Mutating a minibinder against a Thermogladius methyltransferase

The target was a methyltransferase from Thermogladius: MAELYDLTAQSYDTLYREEQYSKYGFIEEKGLLGGYKRVLDAGCGTGLLYSYMVERGLDDFRIYVCLDASEGMIRIAASRSSDPRFIPVVAYIENTPAVDKYFDVAYSVTVWDNLEDRSRALSELRRVAKVVVVTRHHKSRSEPPPALDGAIREIGFRVDYFYVASGDR

The starting binder had 67 residues: MKLKISVNDLKILFQNQGFTGWRVFAKMLDDDTVLLTVRKADGSIKELTVPKTINDPEEVLERIKAL

Backbone model:
């Protein structure tokens, strides 16, 4: 029984990784992954996007901040990397520890429904980053990100809906 | 003159100052304050509280060295 449960859990983790990697592949295909020097992974969980970027040779960043509200997730992510550019941070996106426009890009992949204050989180991402990529799961019951007079654009769909925002002015 | 830096720069700054083998973990305590956990090269673990934006990085480095 325990061995069968473990195999089922491993299969679930494999399917989850494949699903997330498909989303990251969509961002890559749009030319929005790699080439940025200061990267925020907002709601990074155990660091799957970082792993994807390294595996794809898209890791030319100088700083990669893995930010998540779950200390448990961040400790797992930190345990998987000895890269000095990888910066584990326990925080809510709604109060991201960076100065204005510190990041060239911020990614928030499949995090939208877990945010405590989506308006504040989006505003904070746009404050700290020049380019923001947000995704919302197709089964989400939350309202999509607002268009803000074209500052936030839907750019497509792959499991999630994908949105690109410019940083605030 | 000293440039204001993000707390996120501290790990890279430590590396550039020759503090290799140190690991830095950051946790936001409130709107403006970060708890840094530093695992030194000798394996000791030290903590200090810093602002989320650093006005004097050399002062922070000296505090960490003293731990």
């Amino acid at each position: 029984m325990a061995e069968l449960y473990d195999l089922t859990a491993q299969s679930y983790d494999t399917l989850y990784r494949e699903e997330q990697y498909s989303k990251y592949g969509f961002i890559e295909e749009k030319g929005l992954l790699g080439g940025y020097k200061r990267v925020l992974d907002a709601g990074c969980g155990t660091g799957l996007l970082y792993s994807y970027m390294v595996e794809r040779g898209l890791d030319d960043f100088r700083i990669y901040v893995c930010l998540d509200a779950s200390e448990g997730m961040i400790r797992i992510a930190a345990s998987r990397s000895s890269d000095p550019r990888f910066i584990p941070v326990v925080a809510y996106i709604e109060n991201t520890p960076a100065v204005d426009k510190y990041f060239d890009v911020a990614y928030s992949v499949t995090v939208w429904d877990n945010l405590e204050d989506r308006s504040r989180a989006l505003s904070e991402l746009r404050r700290v980053a020049k380019v923001v990529v947000v995704t919302r799961h197709h089964k989400s019951r939350s309202e999509p990100p607002p268009a803000l007079d074209g500052a936030i654009r839907e750019i497509g769909f792959r499991v999630d809906y994908f949105y690109v925002a410019s940083g605030d002015r | 003159m000293k440039l204001k830096i993000s707390v996120n720069d501290l790990k890279i700054l430590f590396q550039n100052q020759g503090f290799t083998g140190w690991r830095v973990f950051a946790k936001m305590l409130d709107d403006d304050t970060v708890l840094l956990t530093v695992r030194k090269a000798d394996g000791s673990i030290k903590e200090l509280t810093v602002p989320k934006t650093i006005n004097d990085p050399e002062e922070v480095l000296e505090r960490i060295k003293a731990l």

At the site, the binder's first strand paired with a target strand, with binder Ala26 and Met28 making backbone hydrogen bonds along target Pro88 to Val90. The binder's first helix covered a largely hydrophobic patch including target Ile63, Val65, Ile87 and Tyr102, while side chains from its strand reached a target helix bearing Glu71, Ile74 and Arg75. All structures and mutation effects were inferred from computation, not measured.

Round 1 combined the binder mutations p.Asp9Asn, p.Gln15Asp and p.Lys27Asn, and the takeaway was that predicted binding deteriorated sharply. Binder Asp9 had hydrogen-bonded to target Tyr102, Gln15 had rested on target Pro84, and Lys27 had formed a salt bridge with target Glu71. The variant could not be placed reliably, so its contacts were unknown, but a neutral asparagine cannot supply that charge pairing.

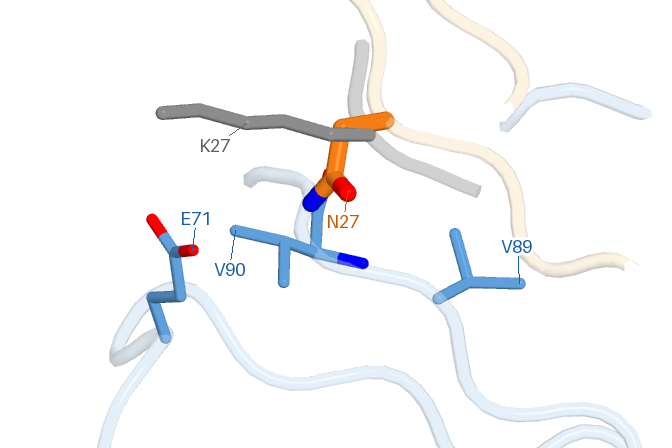
Binder p.Lys27Asn overlaid on the earlier pose, with the old side chain gray, the new one orange, and target Glu71, Val89 and Val90 blue. Dashes in these pictures mark polar contacts in a single prediction; only those that persist from model to model count as bonds in the text.

Given p.Gln15Asn, p.Lys27Gly and p.Met28Gln, the round 2 variant was expected to fall far short of the best design so far, still the starting sequence. No dependable pose emerged. Glycine removed the lysine's charge and tends to destabilize strands, while glutamine put a polar group where binder Met28 had lain against target Ala91 and Pro97. Either could have contributed.

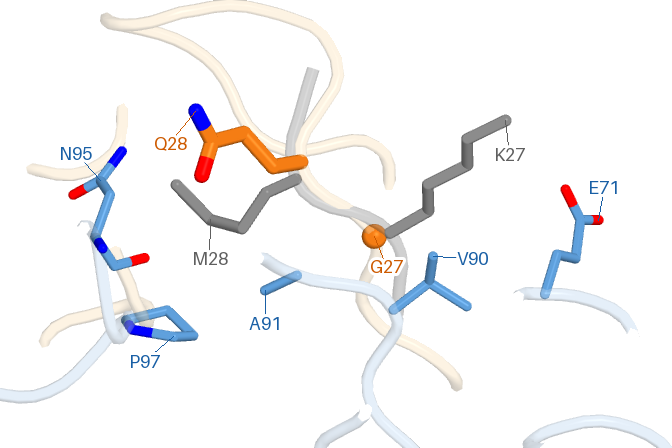
Binder p.Met28Gln and p.Lys27Gly on the earlier pose, near target Glu71, Val90, Ala91 and Pro97.

Under p.Lys11Met, p.Phe25Ala and p.Ala26Val in round 3, predicted affinity moved downward. Binder Lys11 had touched target Pro84 and Ile87, and Phe25 had covered target Ile74, Arg75 and Val90. Losing the ring plausibly uncovered that surface, although the new arrangement was uncertain.

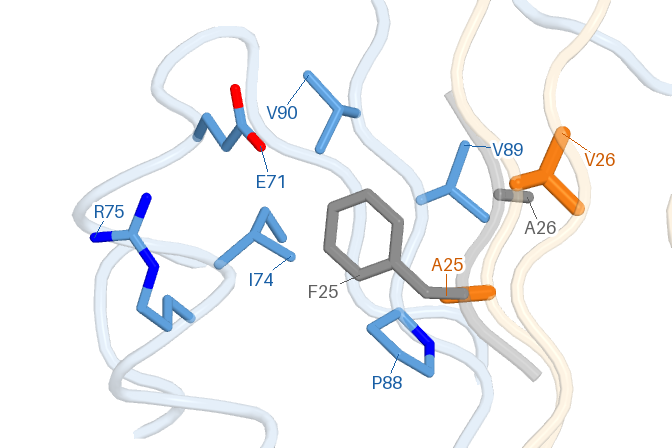
Binder p.Ala26Val and p.Phe25Ala, with target Ile74, Arg75, Pro88 and Val90.

For p.Ile12Val, p.Lys27Asn and p.Asp31Leu in round 4, the takeaway was much poorer predicted binding. The complex was ill defined, but valine shortened a side chain that had reached target Ile63, and leucine could not reproduce the side-chain hydrogen bond from binder Asp31 to target Asn95. The charge opposite target Glu71 was also gone again.

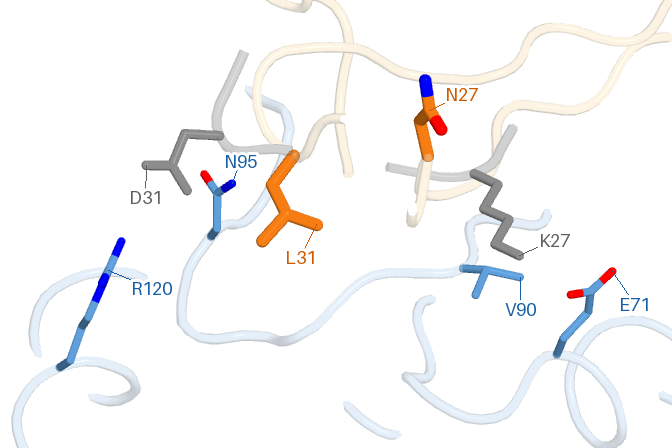
Binder p.Lys27Asn and p.Asp31Leu on the earlier pose, near target Glu71, Val90 and Asn95.

Given p.Gln15Tyr and p.Lys27Asn, the round 5 variant was expected to bind far less well than the best design so far. Its placement was unresolved. Tyrosine added bulk at a position facing target Pro84, but the recurring loss of binder Lys27 increasingly suggested that its salt bridge mattered.

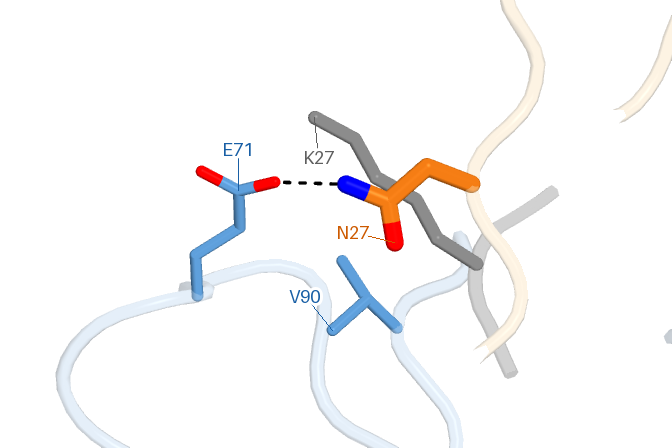
Binder p.Lys27Asn, with target Glu71 and Val90.

Under p.Ser6Ile, p.Phe25Trp and p.Lys27Phe in round 6, computed affinity dropped steeply. Binder Ser6 had hydrogen-bonded to the backbone of target Pro97, which an isoleucine side chain cannot do. No trustworthy pose resulted, and the extra hydrophobic bulk apparently did not make up for the missing hydroxyl and charge.

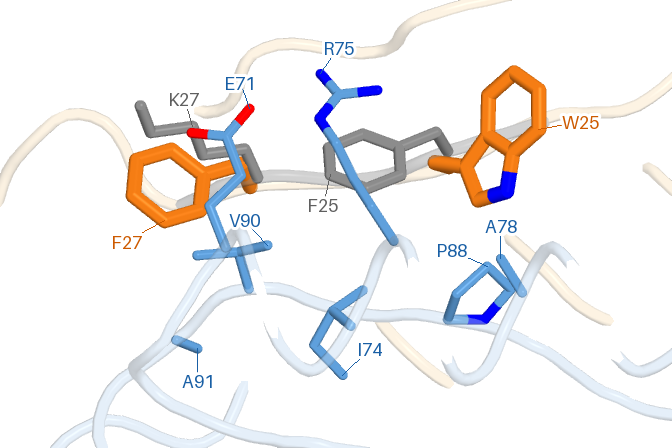
Binder p.Phe25Trp and p.Lys27Phe on the earlier pose, near target Glu71, Ile74, Arg75 and Val90.

Round 7 paired p.Ser6Phe with p.Asn8His, and predicted binding deteriorated greatly. Both original residues had touched target Tyr102, with binder Asn8 also meeting target Val65. A ring in place of the small serine may have crowded the helix off this patch, but with the geometry unsettled, neither mutation could be blamed alone.

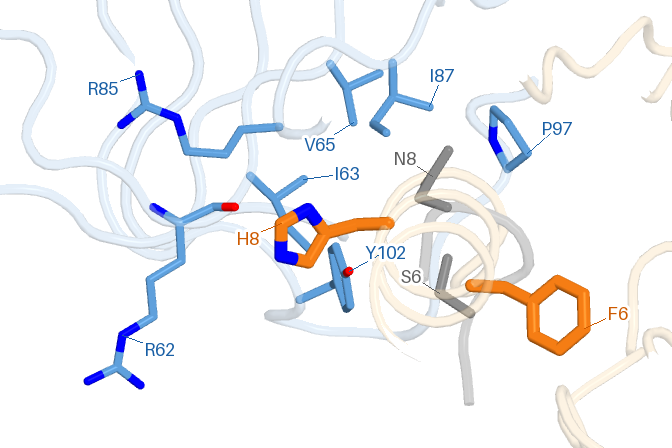
Binder p.Asn8His and p.Ser6Phe on the earlier pose, near target Val65, Pro97 and Tyr102.

Given p.Ser6Tyr, p.Asp9Tyr and p.Met28Ile, the round 8 variant was expected to trail the best design so far by a wide margin. It found no convincing position on the target. Large rings replaced small hydrogen-bonding residues beside target Tyr102, and branched isoleucine may have fitted target Ala91 and Pro97 less readily than flexible methionine.

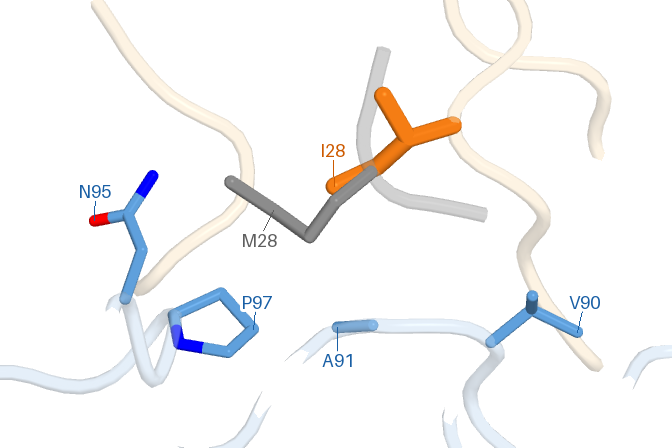
Binder p.Met28Ile, with target Val90, Ala91, Asn95 and Pro97.

Under p.Asn8Tyr, p.Lys27Ser and p.Lys52Met in round 9, modelled affinity moved far downward. Binder Lys52 had hydrogen-bonded to target Asn95 and leaned on target Pro97. The new contacts could not be established, but removing the amino groups that had engaged target Asn95 and Glu71 offered a possible explanation.

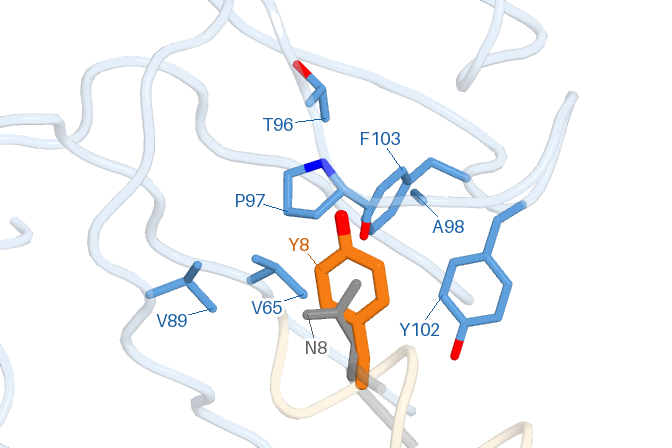
Binder p.Asn8Tyr, with target Val65, Val89, Pro97 and Tyr102.

The takeaway for p.Val24Ile and p.Phe25Tyr in round 10 was that predicted binding held about steady. Binder residue 24 only grazed target Pro88, before and after. Binder Tyr25 kept the phenylalanine's contacts, reached target Pro88 and hydrogen-bonded to target Glu71. These additions brought no clear gain for the pair, so neither mutation was carried forward.

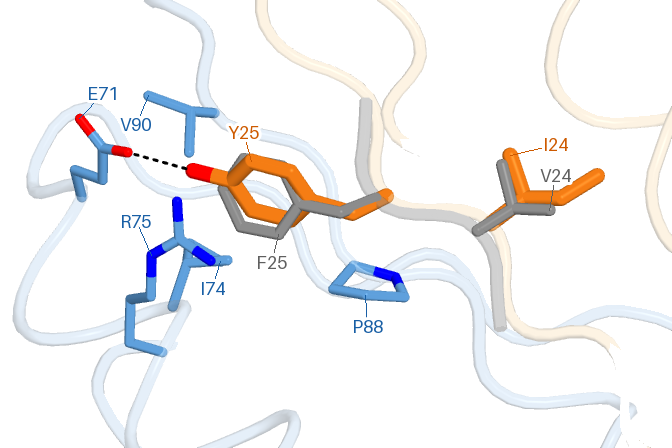
Binder p.Phe25Tyr and p.Val24Ile, with target Glu71, Ile74, Arg75, Pro88 and Val90.

Given p.Asn8Gln and p.Lys27Met, the round 11 variant was expected to fall far below the best design so far. Although its pose was unreliable, the chemistry was instructive. Glutamine kept the amide at binder position 8, and methionine kept roughly the shape of lysine without its charge. This suggested that position 27 needed the attraction to target Glu71 as well as a chain to lay against target Val90.

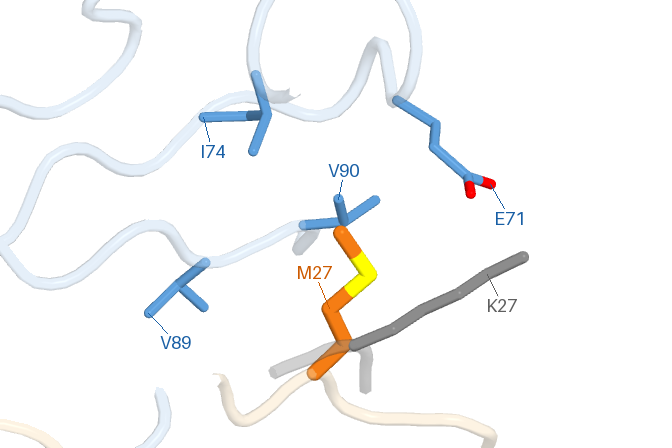
Binder p.Lys27Met on the earlier pose, near target Glu71, Ile74 and Val90.

Under p.Val24Ala and p.Ala26Glu in round 12, predicted affinity fell sharply. The backbone of binder Ala26 had paired with target Pro88 and Val90. No clear binding mode remained, perhaps because a glutamate would be costly to bury there, or because alanine at position 24 supported the strand less well than valine.

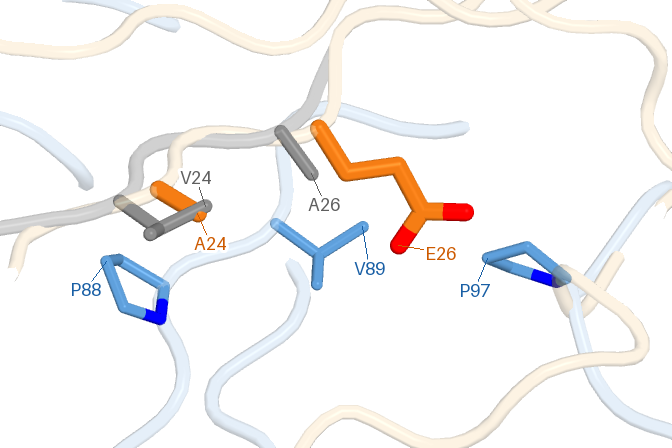
Binder p.Ala26Glu and p.Val24Ala on the earlier pose, near target Pro88, Val89 and Pro97.

Round 13 brought p.Asn8Arg, p.Lys11Ile and p.Arg23Asp, and the takeaway was weaker predicted binding. Binder Arg23 had hydrogen-bonded to the backbone of target Ala78, a role poorly suited to a short, negative aspartate. The new arginine also put charge at a position facing hydrophobic target Val65. With the docking in doubt, both explanations stayed tentative.

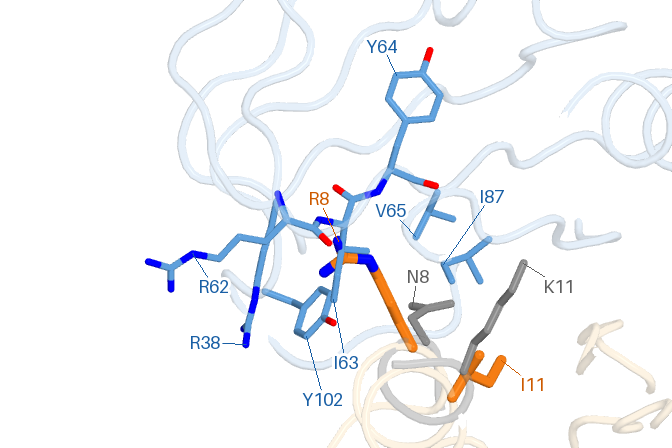
Binder p.Asn8Arg and p.Lys11Ile on the earlier pose, near target Ile63, Val65, Ile87 and Tyr102.

Given p.Ser6Asn and p.Arg23Trp, the round 14 variant was expected to fall far short of the best design so far, which remained the starting sequence. Both original side chains had hydrogen-bonded to the target backbone, at Pro97 and Ala78 respectively. Their replacements can donate hydrogen bonds too, but possibly lacked the geometry, and no credible pose was available to check.

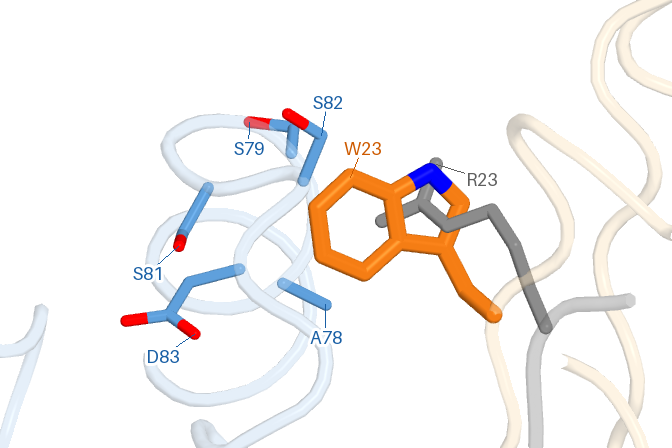
Binder p.Arg23Trp, with target Ala78, Ser79, Ser81, Ser82 and Asp83.

Under p.Lys4Phe, p.Asn8His and p.Phe25Tyr in round 15, predicted affinity moved strongly upward, making this the best design so far. Binder Lys4 had made no consistent contact, whereas Phe4 nestled among target Val65, Ile87, Val89, Pro97, Ala98, Tyr102 and Phe103. The pose shifted, and binder position 8 exchanged target Val65 and Tyr102 for Ile63 and Pro84. Binder Tyr25 hydrogen-bonded to target Glu71 and extended its packing to target Glu71, Ala78 and Pro88.

Elsewhere, binder Lys11 left target Ile87 and bonded to the backbone of target Asp83, binder Ser6 left target Tyr102, and binder Arg23 traded its hydrogen bond to target Ala78 for packing. Burial of the Phe4 ring seemed the likeliest source of the gain, since His8 and Tyr25 had each appeared earlier in variants that did not improve, but no variant isolated it. All three mutations were carried forward.

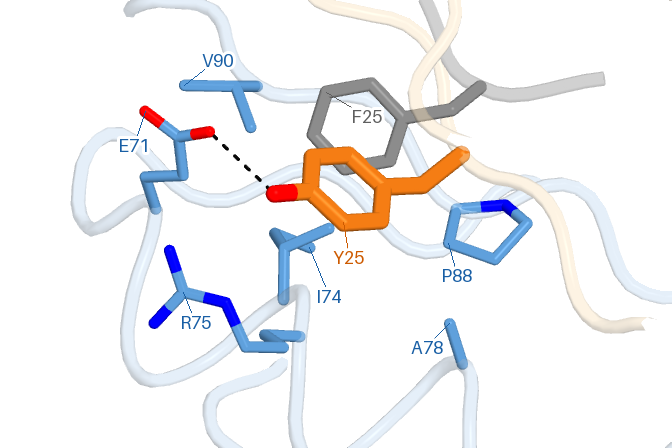
Binder p.Phe25Tyr, with target Glu71, Ile74, Arg75, Ala78, Pro88 and Val90.

The takeaway for p.Leu35Arg and p.Pro57Ala in round 16 was that predicted binding improved over the round 15 design, and both were kept. Leu35, on the binder's second strand, had not steadily engaged the target, but Arg35 formed a salt bridge with target Glu71. A close approach between the negative charges of binder Glu47 and target Glu71 also disappeared. Position 57, in the binder's second helix, made no lasting target contact either way, so better charge pairing was the likelier cause, though an effect of alanine on the fold could not be excluded.

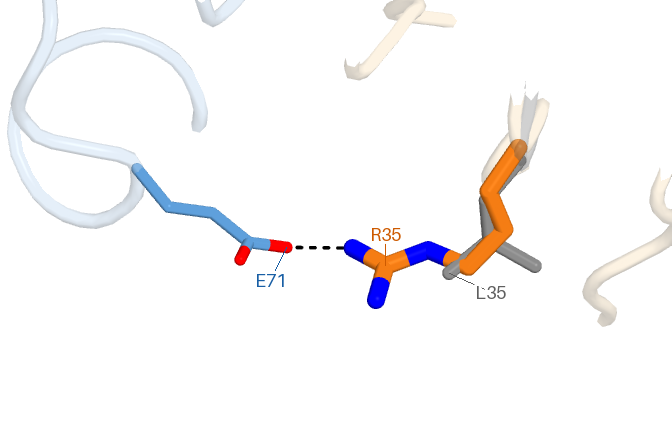
Binder p.Leu35Arg, with target Glu71.

The best design overall carried p.Lys4Phe, p.Asn8His, p.Phe25Tyr, p.Leu35Arg and p.Pro57Ala, and was predicted to bind far better than the start, with a confidently modelled interface: MKLFISVHDLKILFQNQGFTGWRVYAKMLDDDTVRLTVRKADGSIKELTVPKTINDAEEVLERIKAL

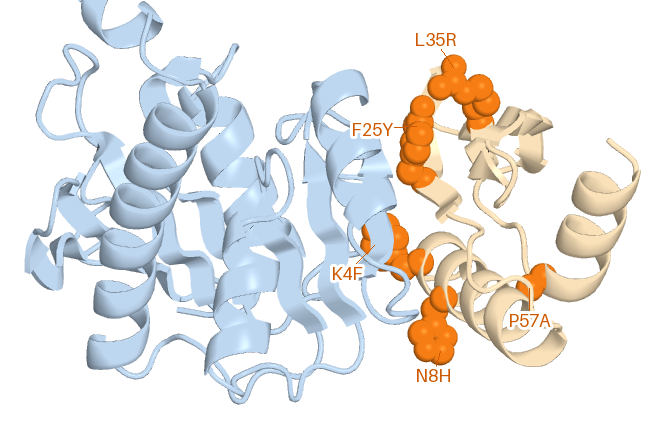
The final complex, with the target pale blue, the binder pale orange, and side chains that differ from the start as orange spheres.

The predictions favored a binder that paired its backbone with target Pro88 and Val90 through Ala26 and Met28, and supported that pairing with aromatic rings. Binder Phe4 filled the hydrophobic patch around target Val65, Val89 and Tyr102, while position 25 covered target Ile74 and Arg75, with tyrosine not shown to beat phenylalanine on its own. They also favored long, positive side chains at binder positions 27 and 35, facing target Glu71. At the margins, binder His8, Lys11 and Gln15 fitted the target loop around Pro84, and binder Asp31 hydrogen-bonded to target Asn95.

The predictions disfavored every variant that removed binder Lys27, as well as those that stripped the ring from position 25, enlarged Ala26, or replaced Arg23 or Met28. Variants with larger residues in place of binder Ser6 also fared poorly, though all preceded the shift in pose. Because mutations always came in groups, these preferences remained inferences from combinations.